# Substitutions in a nanobody against PTS glucose transporter subunit IIA

The nanobody covers a surface of PTS glucose transporter subunit IIA where helices, strands and loops meet. Methionine, phenylalanine and aliphatic side chains form a hydrophobic patch, bordered by aspartates, a lysine and exposed backbone.

Target sequence: MLPWSRKSKKQAGDLVITTPVNGLAVPLERVPDPAFAERMMGEGVAIEPAEGKVYAPFDGVVAQLIKSKHAVILEHESGAQLLIHVGVDTVSLKGEGFTPRVETGDRVKAGQLLMEFDIARIVEAGLPVITPLIVPAGIDAVLEVHAHEGEAAVGIDPVLTIKLA

Starting binder: QVQLVETGGGLVQPGGSLRLSCTASGFDDGYDWMNWVRQAPGKGLEWLSSIMVLIGSKLYADSVKGRFTISRDNAKNTLYLQMNSLQPDDTAVYFCAKTEYINYEYYTPYWGQGTQVTVSS

Predicted starting complex, target first:
Amino acid sequence: MLPWSRKSKKQAGDLVITTPVNGLAVPLERVPDPAFAERMMGEGVAIEPAEGKVYAPFDGVVAQLIKSKHAVILEHESGAQLLIHVGVDTVSLKGEGFTPRVETGDRVKAGQLLMEFDIARIVEAGLPVITPLIVPAGIDAVLEVHAHEGEAAVGIDPVLTIKLA
Amino acid sequence: QVQLVETGGGLVQPGGSLRLSCTASGFDDGYDWMNWVRQAPGKGLEWLSSIMVLIGSKLYADSVKGRFTISRDNAKNTLYLQMNSLQPDDTAVYFCAKTEYINYEYYTPYWGQGTQVTVSS
């Protein structure tokens, strides 16, 4: 018998995601790349960063540190995932300007520093610094994703609410 | 130059399962998608599922949601389709295809040769 944990008919819970990046939460439509702005990768919100630091918004596991170090995917115990993608087209920097503090497979706690990024280096390369936060599509544990806009202080301001199965 | 090779097709009874594989010549760090598409006898192409290589976002056609699961292993450059609860109308040639994101546009220039799946009682 396969486990029922992800398809139970029990009451859905919410996972509240506080911002992983200090800044301003804005709609995905402001991201200058249709792959994000048109939600092709999933639902989400974007942060205009005030500071070049990424913190874990929940206890979980680093599902993947992307090879070019510009993005990280976290997995919550519910099975929900969060992509934190620093900048746009920043894969082209090949890791320059990004300093990870974690590796794929690491356990993390809410508030833990995951990586630092050099805003000036990204701007000097002519790339946008706006940072999409995406709940990848097709995760069984995720029923709905709701974005919240406005000032986004790490540890304080929710930017996403995920309705869990 | 991208080459795609599907394997894992075959004959199964209704209600059975198969796992298809597609080996590719390499996955990029870009926003490309890998796709499963099928063509049943006498019909056109039917898109089934896609996965974004970089972040693993998954999309399913309604006709297969809940029965088929797409996945990938980036280290092995391999795309998978786990097919459960197969029925005779799932009989088709199954193709993997790569959709590239270039200049903010998607197009699908690379297709495998296909692998035959036959569901017969």

Numbering is sequential along each chain rather than by an antibody scheme. Initially, the binder's CDR1 loop rests on target Phe36, Met40 and Met41, CDR2 spans target Met41, Ile66 and Leu83, and CDR3 reaches target Asp33 and Asp89. Each design modifies the incumbent, the best design so far. All structures and binding effects are computed rather than measured.

## 1. Positions 29 and 104

Asp29 to Glu with Tyr104 to Arg gives a predicted improvement over the starting binder. In CDR3, Arg104 keeps the tyrosine's packing against target Asp33 and Pro34, and replaces a hydrogen bond to target Asp89 with salt bridges to both aspartates. In CDR1, the longer Glu29 settles against target Lys67, which Asp29 only grazes. Either may contribute, and both carry forward.

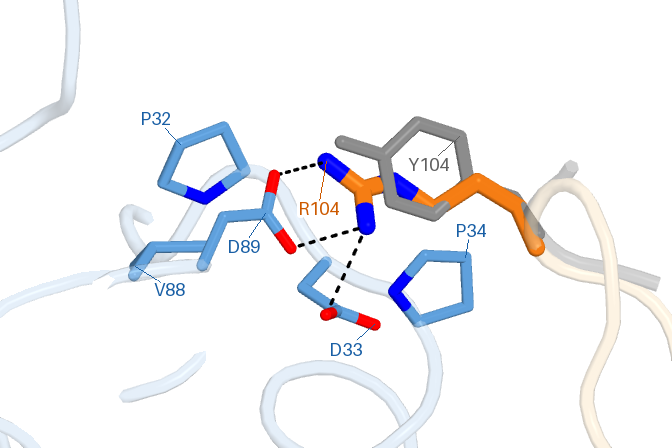
Tyr104 to Arg, with the old side chain gray, the new one orange, and target residues including Asp33, Pro34 and Asp89 blue. Here and below, any dashes link polar atoms that lie close in one sampled model; the text goes by what most predictions agree on, which may be fewer bonds.

## 2. Positions 29 and 55

Computed affinity following Glu29 to Asp and Ile55 to Leu turns out far lower. The incumbent's Ile55, in CDR2, nestles among target Met41, Ile73, Leu83 and Pro136, but the variant cannot be placed reliably. Altered branching there, or a shorter reach toward target Lys67, could be responsible.

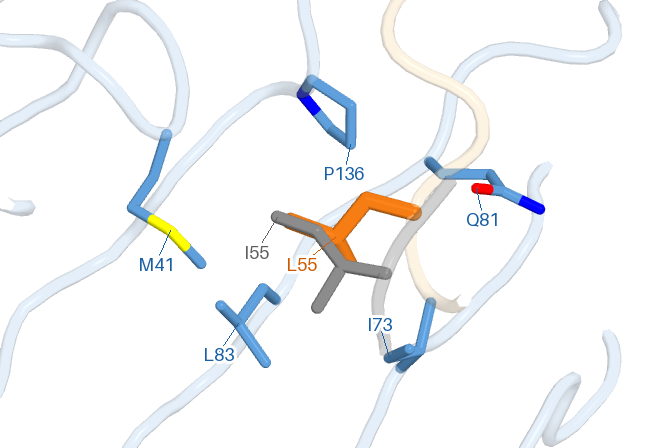
Ile55 to Leu beside target Met41, Ile73, Leu83 and Pro136.

## 3. Position 106

The Tyr106 to Phe variant is predicted to bind about as well as the incumbent. Either CDR3 ring lies against target Met40, so the hydroxyl appears dispensable. Binder Trp33 and Ser57 lose packing on target Met40 and Met41, respectively, without evident cost. Tyr106 stays.

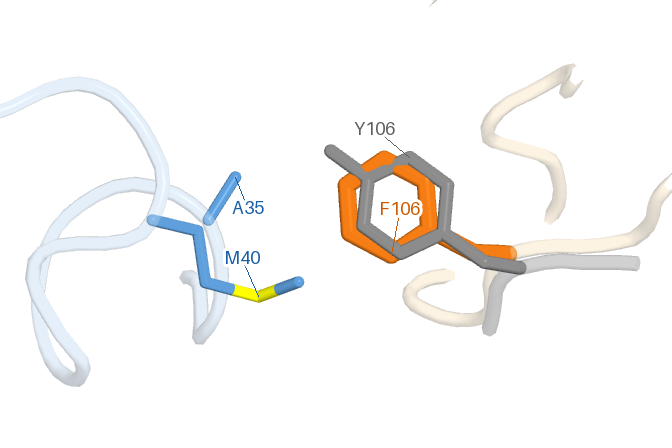
Tyr106 to Phe with target Ala35 and Met40.

## 4. Positions 57 and 106

Ser57 to Met with Tyr106 to Trp is expected to make a much poorer binder. The small Ser57 in CDR2 hydrogen bonds to the target backbone at Met41 and Ala137, which a methionine side chain cannot reproduce. Tryptophan might also crowd target Met40, but no dependable structure separates these explanations.

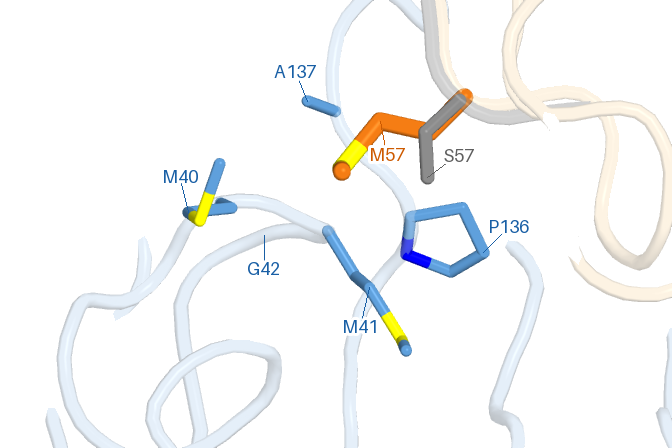
Ser57 to Met, overlaid on the earlier design's pose, near target Met41 and Ala137.

## 5. Positions 55 and 104

After Ile55 to Val and Arg104 to Thr, modelled affinity falls sharply. Threonine cannot form arginine's salt bridges to target Asp33 and Asp89, and valine offers less hydrophobic surface than isoleucine. The variant's placement is uncertain, leaving the cause open.

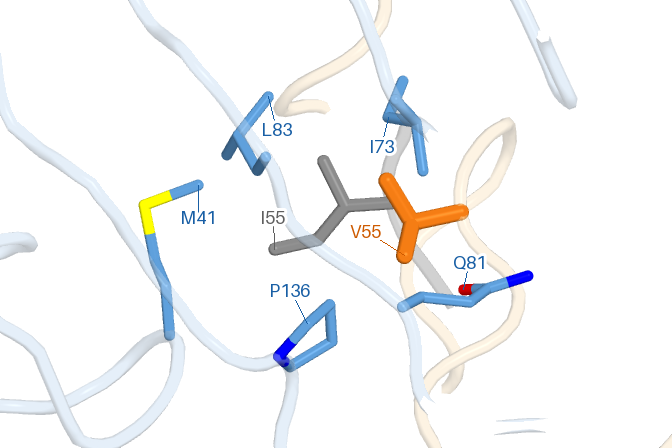
Ile55 to Val among target Met41, Ile73, Leu83 and Pro136.

## 6. Position 31

Against the incumbent, the Tyr31 to Phe variant is predicted to bind much more tightly. This CDR1 ring still meets target Ala35, Phe36 and Met41 but gives up its hydrogen bond to target His85. Plausibly, that bond does not repay the cost of stripping water from the hydroxyl. Binder Glu29 also gains packing on target Ile66 and Val91 and a hydrogen bond to the backbone of target Ser68. Phe31 carries forward.

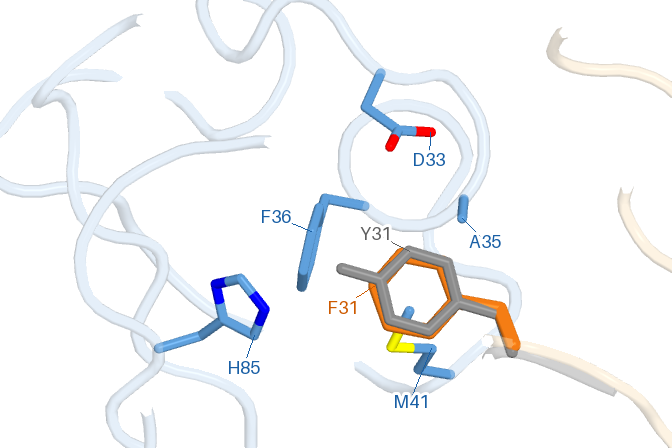
Tyr31 to Phe with target Ala35, Phe36, Met41 and His85.

## 7. Position 31

Phe31 to Arg yields a far poorer predicted binder. No trustworthy complex emerges, but replacing a nonpolar ring with a charge beside target Phe36 and Met41 is probably costly.

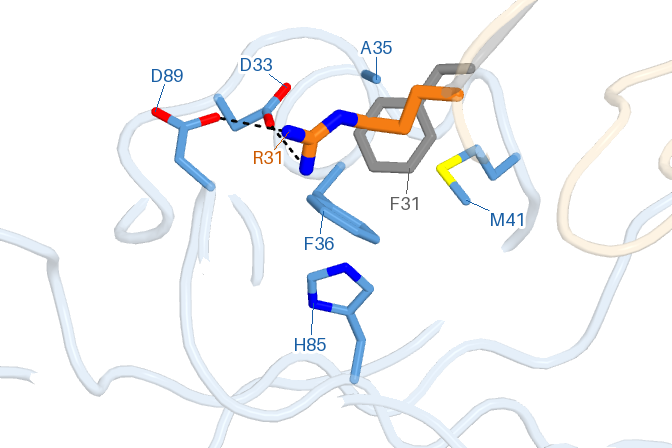
Phe31 to Arg near target Phe36, Met41 and His85.

## 8. Positions 29 and 31

With Glu29 to Asp and Phe31 to Leu, computed affinity is lower. The shorter Asp29 sustains none of glutamate's contacts, including its hydrogen bonds to target Lys67 and Ser68. Leu31 retains target Met41 but loses Ala35 and Phe36. Conserving charge and hydrophobicity seems insufficient when both side chains shrink.

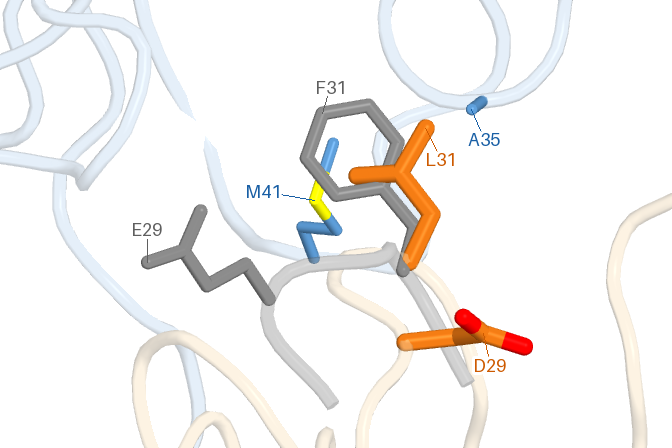
Glu29 to Asp and Phe31 to Leu, with the old binder overlaid on the new pose, near target Ala35 and Met41.

## 9. Positions 31 and 104

The variant carrying Phe31 to Gly and Arg104 to Tyr is modelled to bind far more weakly. Glycine removes the ring from the hydrophobic patch, and tyrosine removes the charge facing the target's aspartates. Both losses could matter, although the binding geometry is unresolved.

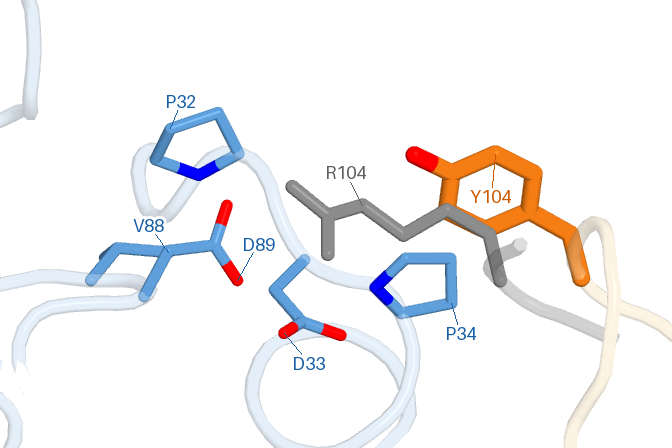
Arg104 to Tyr, superposed on the earlier design's pose, with target Asp33, Pro34 and Asp89.

## 10. Position 33

Trp33 to Tyr is predicted to leave the binder far behind the incumbent. The CDR1 tryptophan leans on target Met40, whereas the variant finds no convincing orientation. A smaller ring may fail to cover that methionine or to support the neighboring binder loops.

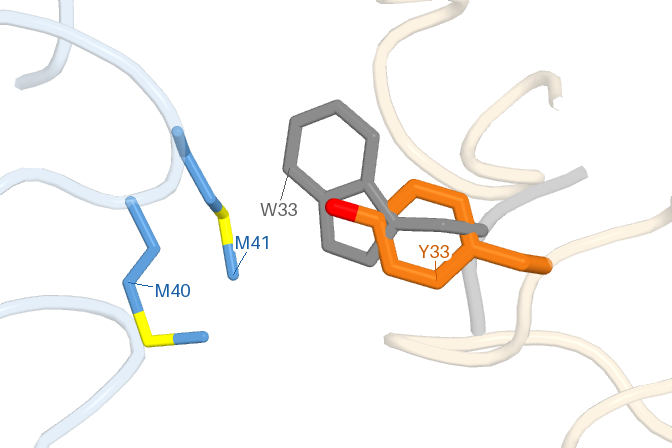
Trp33 to Tyr beside target Met40 and Met41.

## 11. Positions 56 and 57

Expected affinity following Gly56 to Asn and Ser57 to Gly is much lower. Gly57 loses serine's hydrogen bonds to the target backbone, while Asn56 only brushes target Gln81, Ala137 and Ile139. Binder Ile55 also leaves target Met41 and Leu83, suggesting that CDR2 sits less snugly.

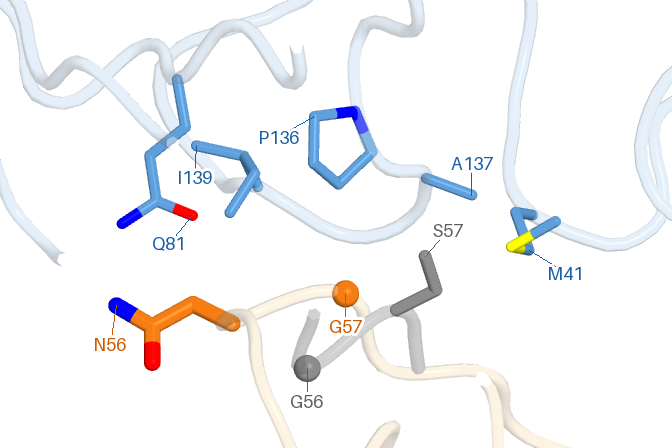
Gly56 to Asn and Ser57 to Gly with target Met41, Gln81, Ala137 and Ile139.

## 12. Positions 29 and 57

Compared with the incumbent, the Glu29 to Tyr and Ser57 to Leu variant has much weaker predicted binding. Tyr29 retains only target Val91, and Leu57 only target Ala137. Both positions lose their hydrogen bonds, and binder Trp33 and Ile55 lose packing. Added bulk appears a poor exchange for these polar anchors.

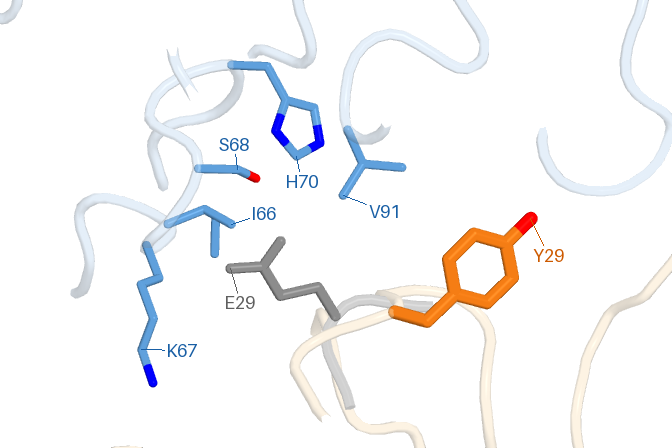
Glu29 to Tyr near target Ile66, Lys67, Ser68 and Val91.

## 13. Positions 53 and 55

Val53 to Leu with Ile55 to Val produces a better predicted binder. Position 53 in CDR2 makes no lasting target contact before or after. Val55 keeps target Pro136 but relinquishes Met41, Ile73 and Leu83, so the contacts do not explain the gain. Both substitutions carry forward. Valine's acceptance here points toward Arg104 to Thr as the problem in design 5, although the backgrounds differ.

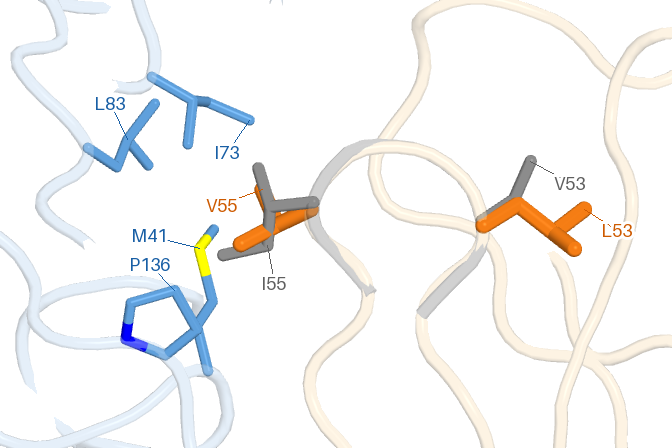
Val53 to Leu and Ile55 to Val with target Met41, Ile73, Leu83 and Pro136.

## 14. Positions 31 and 101

Following Phe31 to Trp and Tyr101 to Asn, computed affinity drops steeply. The incumbent's Tyr101, in CDR3, lies against target Asp33 and Ala35 and hydrogen bonds to both. Asparagine may be too short for this role, and tryptophan too large at position 31, but the variant's structure is too uncertain to tell.

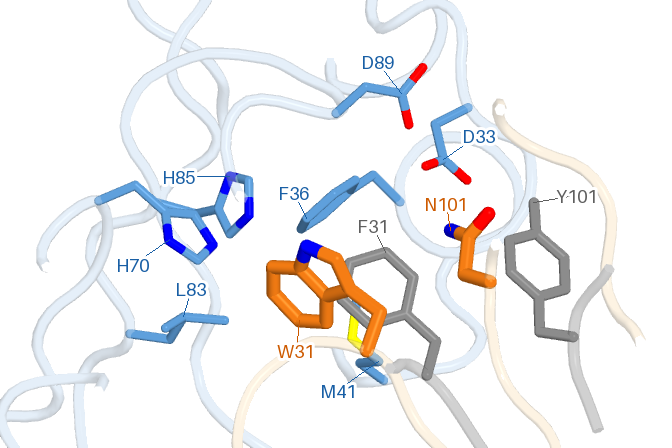
Phe31 to Trp and Tyr101 to Asn near target Asp33, Phe36, Met41 and His85.

## 15. Position 31

The Phe31 to Tyr variant is expected to bind much more weakly than the incumbent. The hydrogen bond to target His85 returns, and the ring keeps the same packing partners. This mirrors design 6 and strengthens the inference that the hydroxyl itself is unfavorable here.

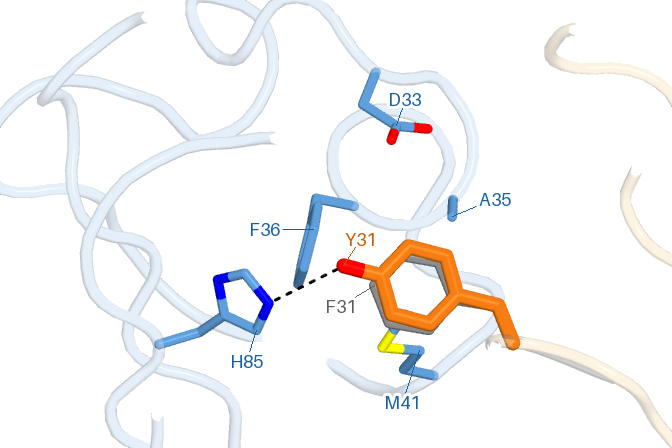
Phe31 to Tyr beside target Ala35, Phe36, Met41 and His85.

## 16. Positions 54 and 101

Leu54 to Ile with Tyr101 to Arg is modelled as a far poorer binder. No reliable arrangement is found. Different branching in CDR2 may disturb the fit of position 54 against target Ile66, while arginine, though complementary in charge to target Asp33, may not replace the tyrosine ring.

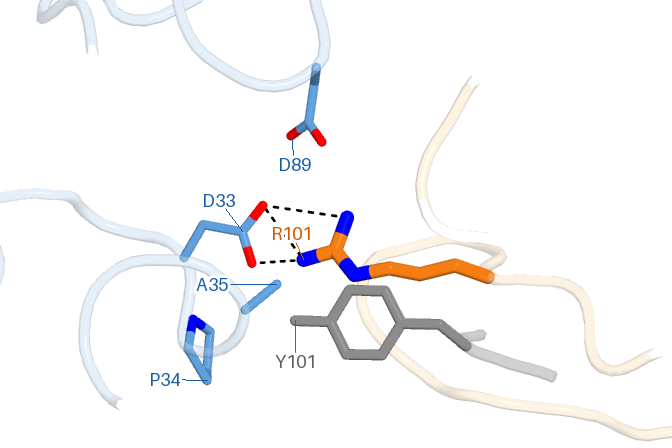
Tyr101 to Arg with target Asp33, Pro34, Ala35 and Asp89.

## 17. Positions 55 and 106

Predicted affinity after Val55 to Asn and Tyr106 to Val turns out far lower. Asn55 adds a hydrogen bond to the backbone of target Met41 and packing on target Leu83, but Val106 scarcely reaches target Met40. Losing the ring or burying a polar amide may outweigh the new contacts.

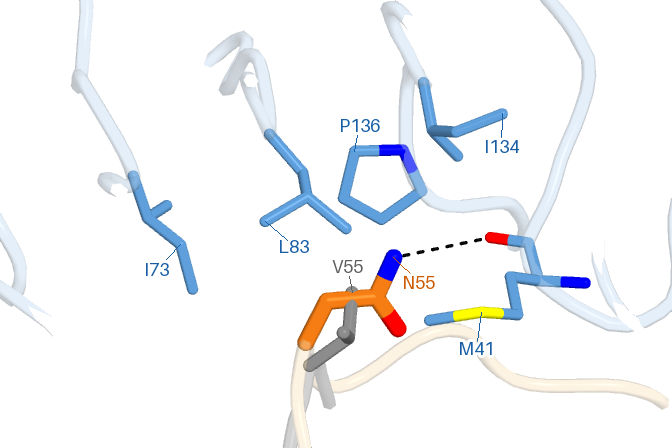
Val55 to Asn among target Met41, Leu83 and Pro136.

## The best design and what the target favors

Design 13 is the best overall, combining Asp29 to Glu, Tyr31 to Phe, Val53 to Leu, Ile55 to Val and Tyr104 to Arg. It is predicted to bind far better than the start, with moderate confidence in its modelled interface.

Final binder: QVQLVETGGGLVQPGGSLRLSCTASGFDEGFDWMNWVRQAPGKGLEWLSSIMLLVGSKLYADSVKGRFTISRDNAKNTLYLQMNSLQPDDTAVYFCAKTEYINREYYTPYWGQGTQVTVSS

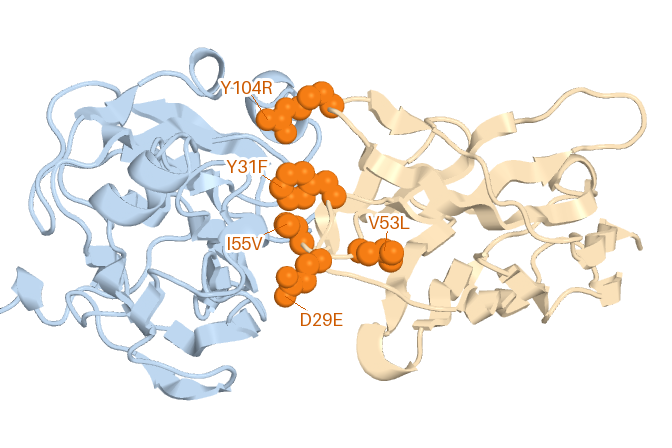
The final complex, with the target pale blue, the binder pale orange and side chains that differ from the start as orange spheres.

The predictions favor nonpolar coverage of target Phe36, Met40 and Met41. The clearest preferences in the binder are Phe31 over tyrosine or arginine, and Trp33 over tyrosine, while position 106 accepts tyrosine or phenylalanine. Binder Met52, Leu54 and Val55 supply further hydrophobic contacts, with Val55 favored in the company of Leu53.

Around this patch, the favored binder places Arg104 between target Asp33 and Asp89, Glu29 against target Lys67 and Ser68, Tyr101 over target Asp33 and Ala35, and a small hydrogen-bonding Ser57 against the target backbone. These preferences come from paired substitutions and are individually less certain. The predictions generally discourage shortening or replacing these anchors, and they disfavor a polar group at binder position 31 even when it adds a hydrogen bond.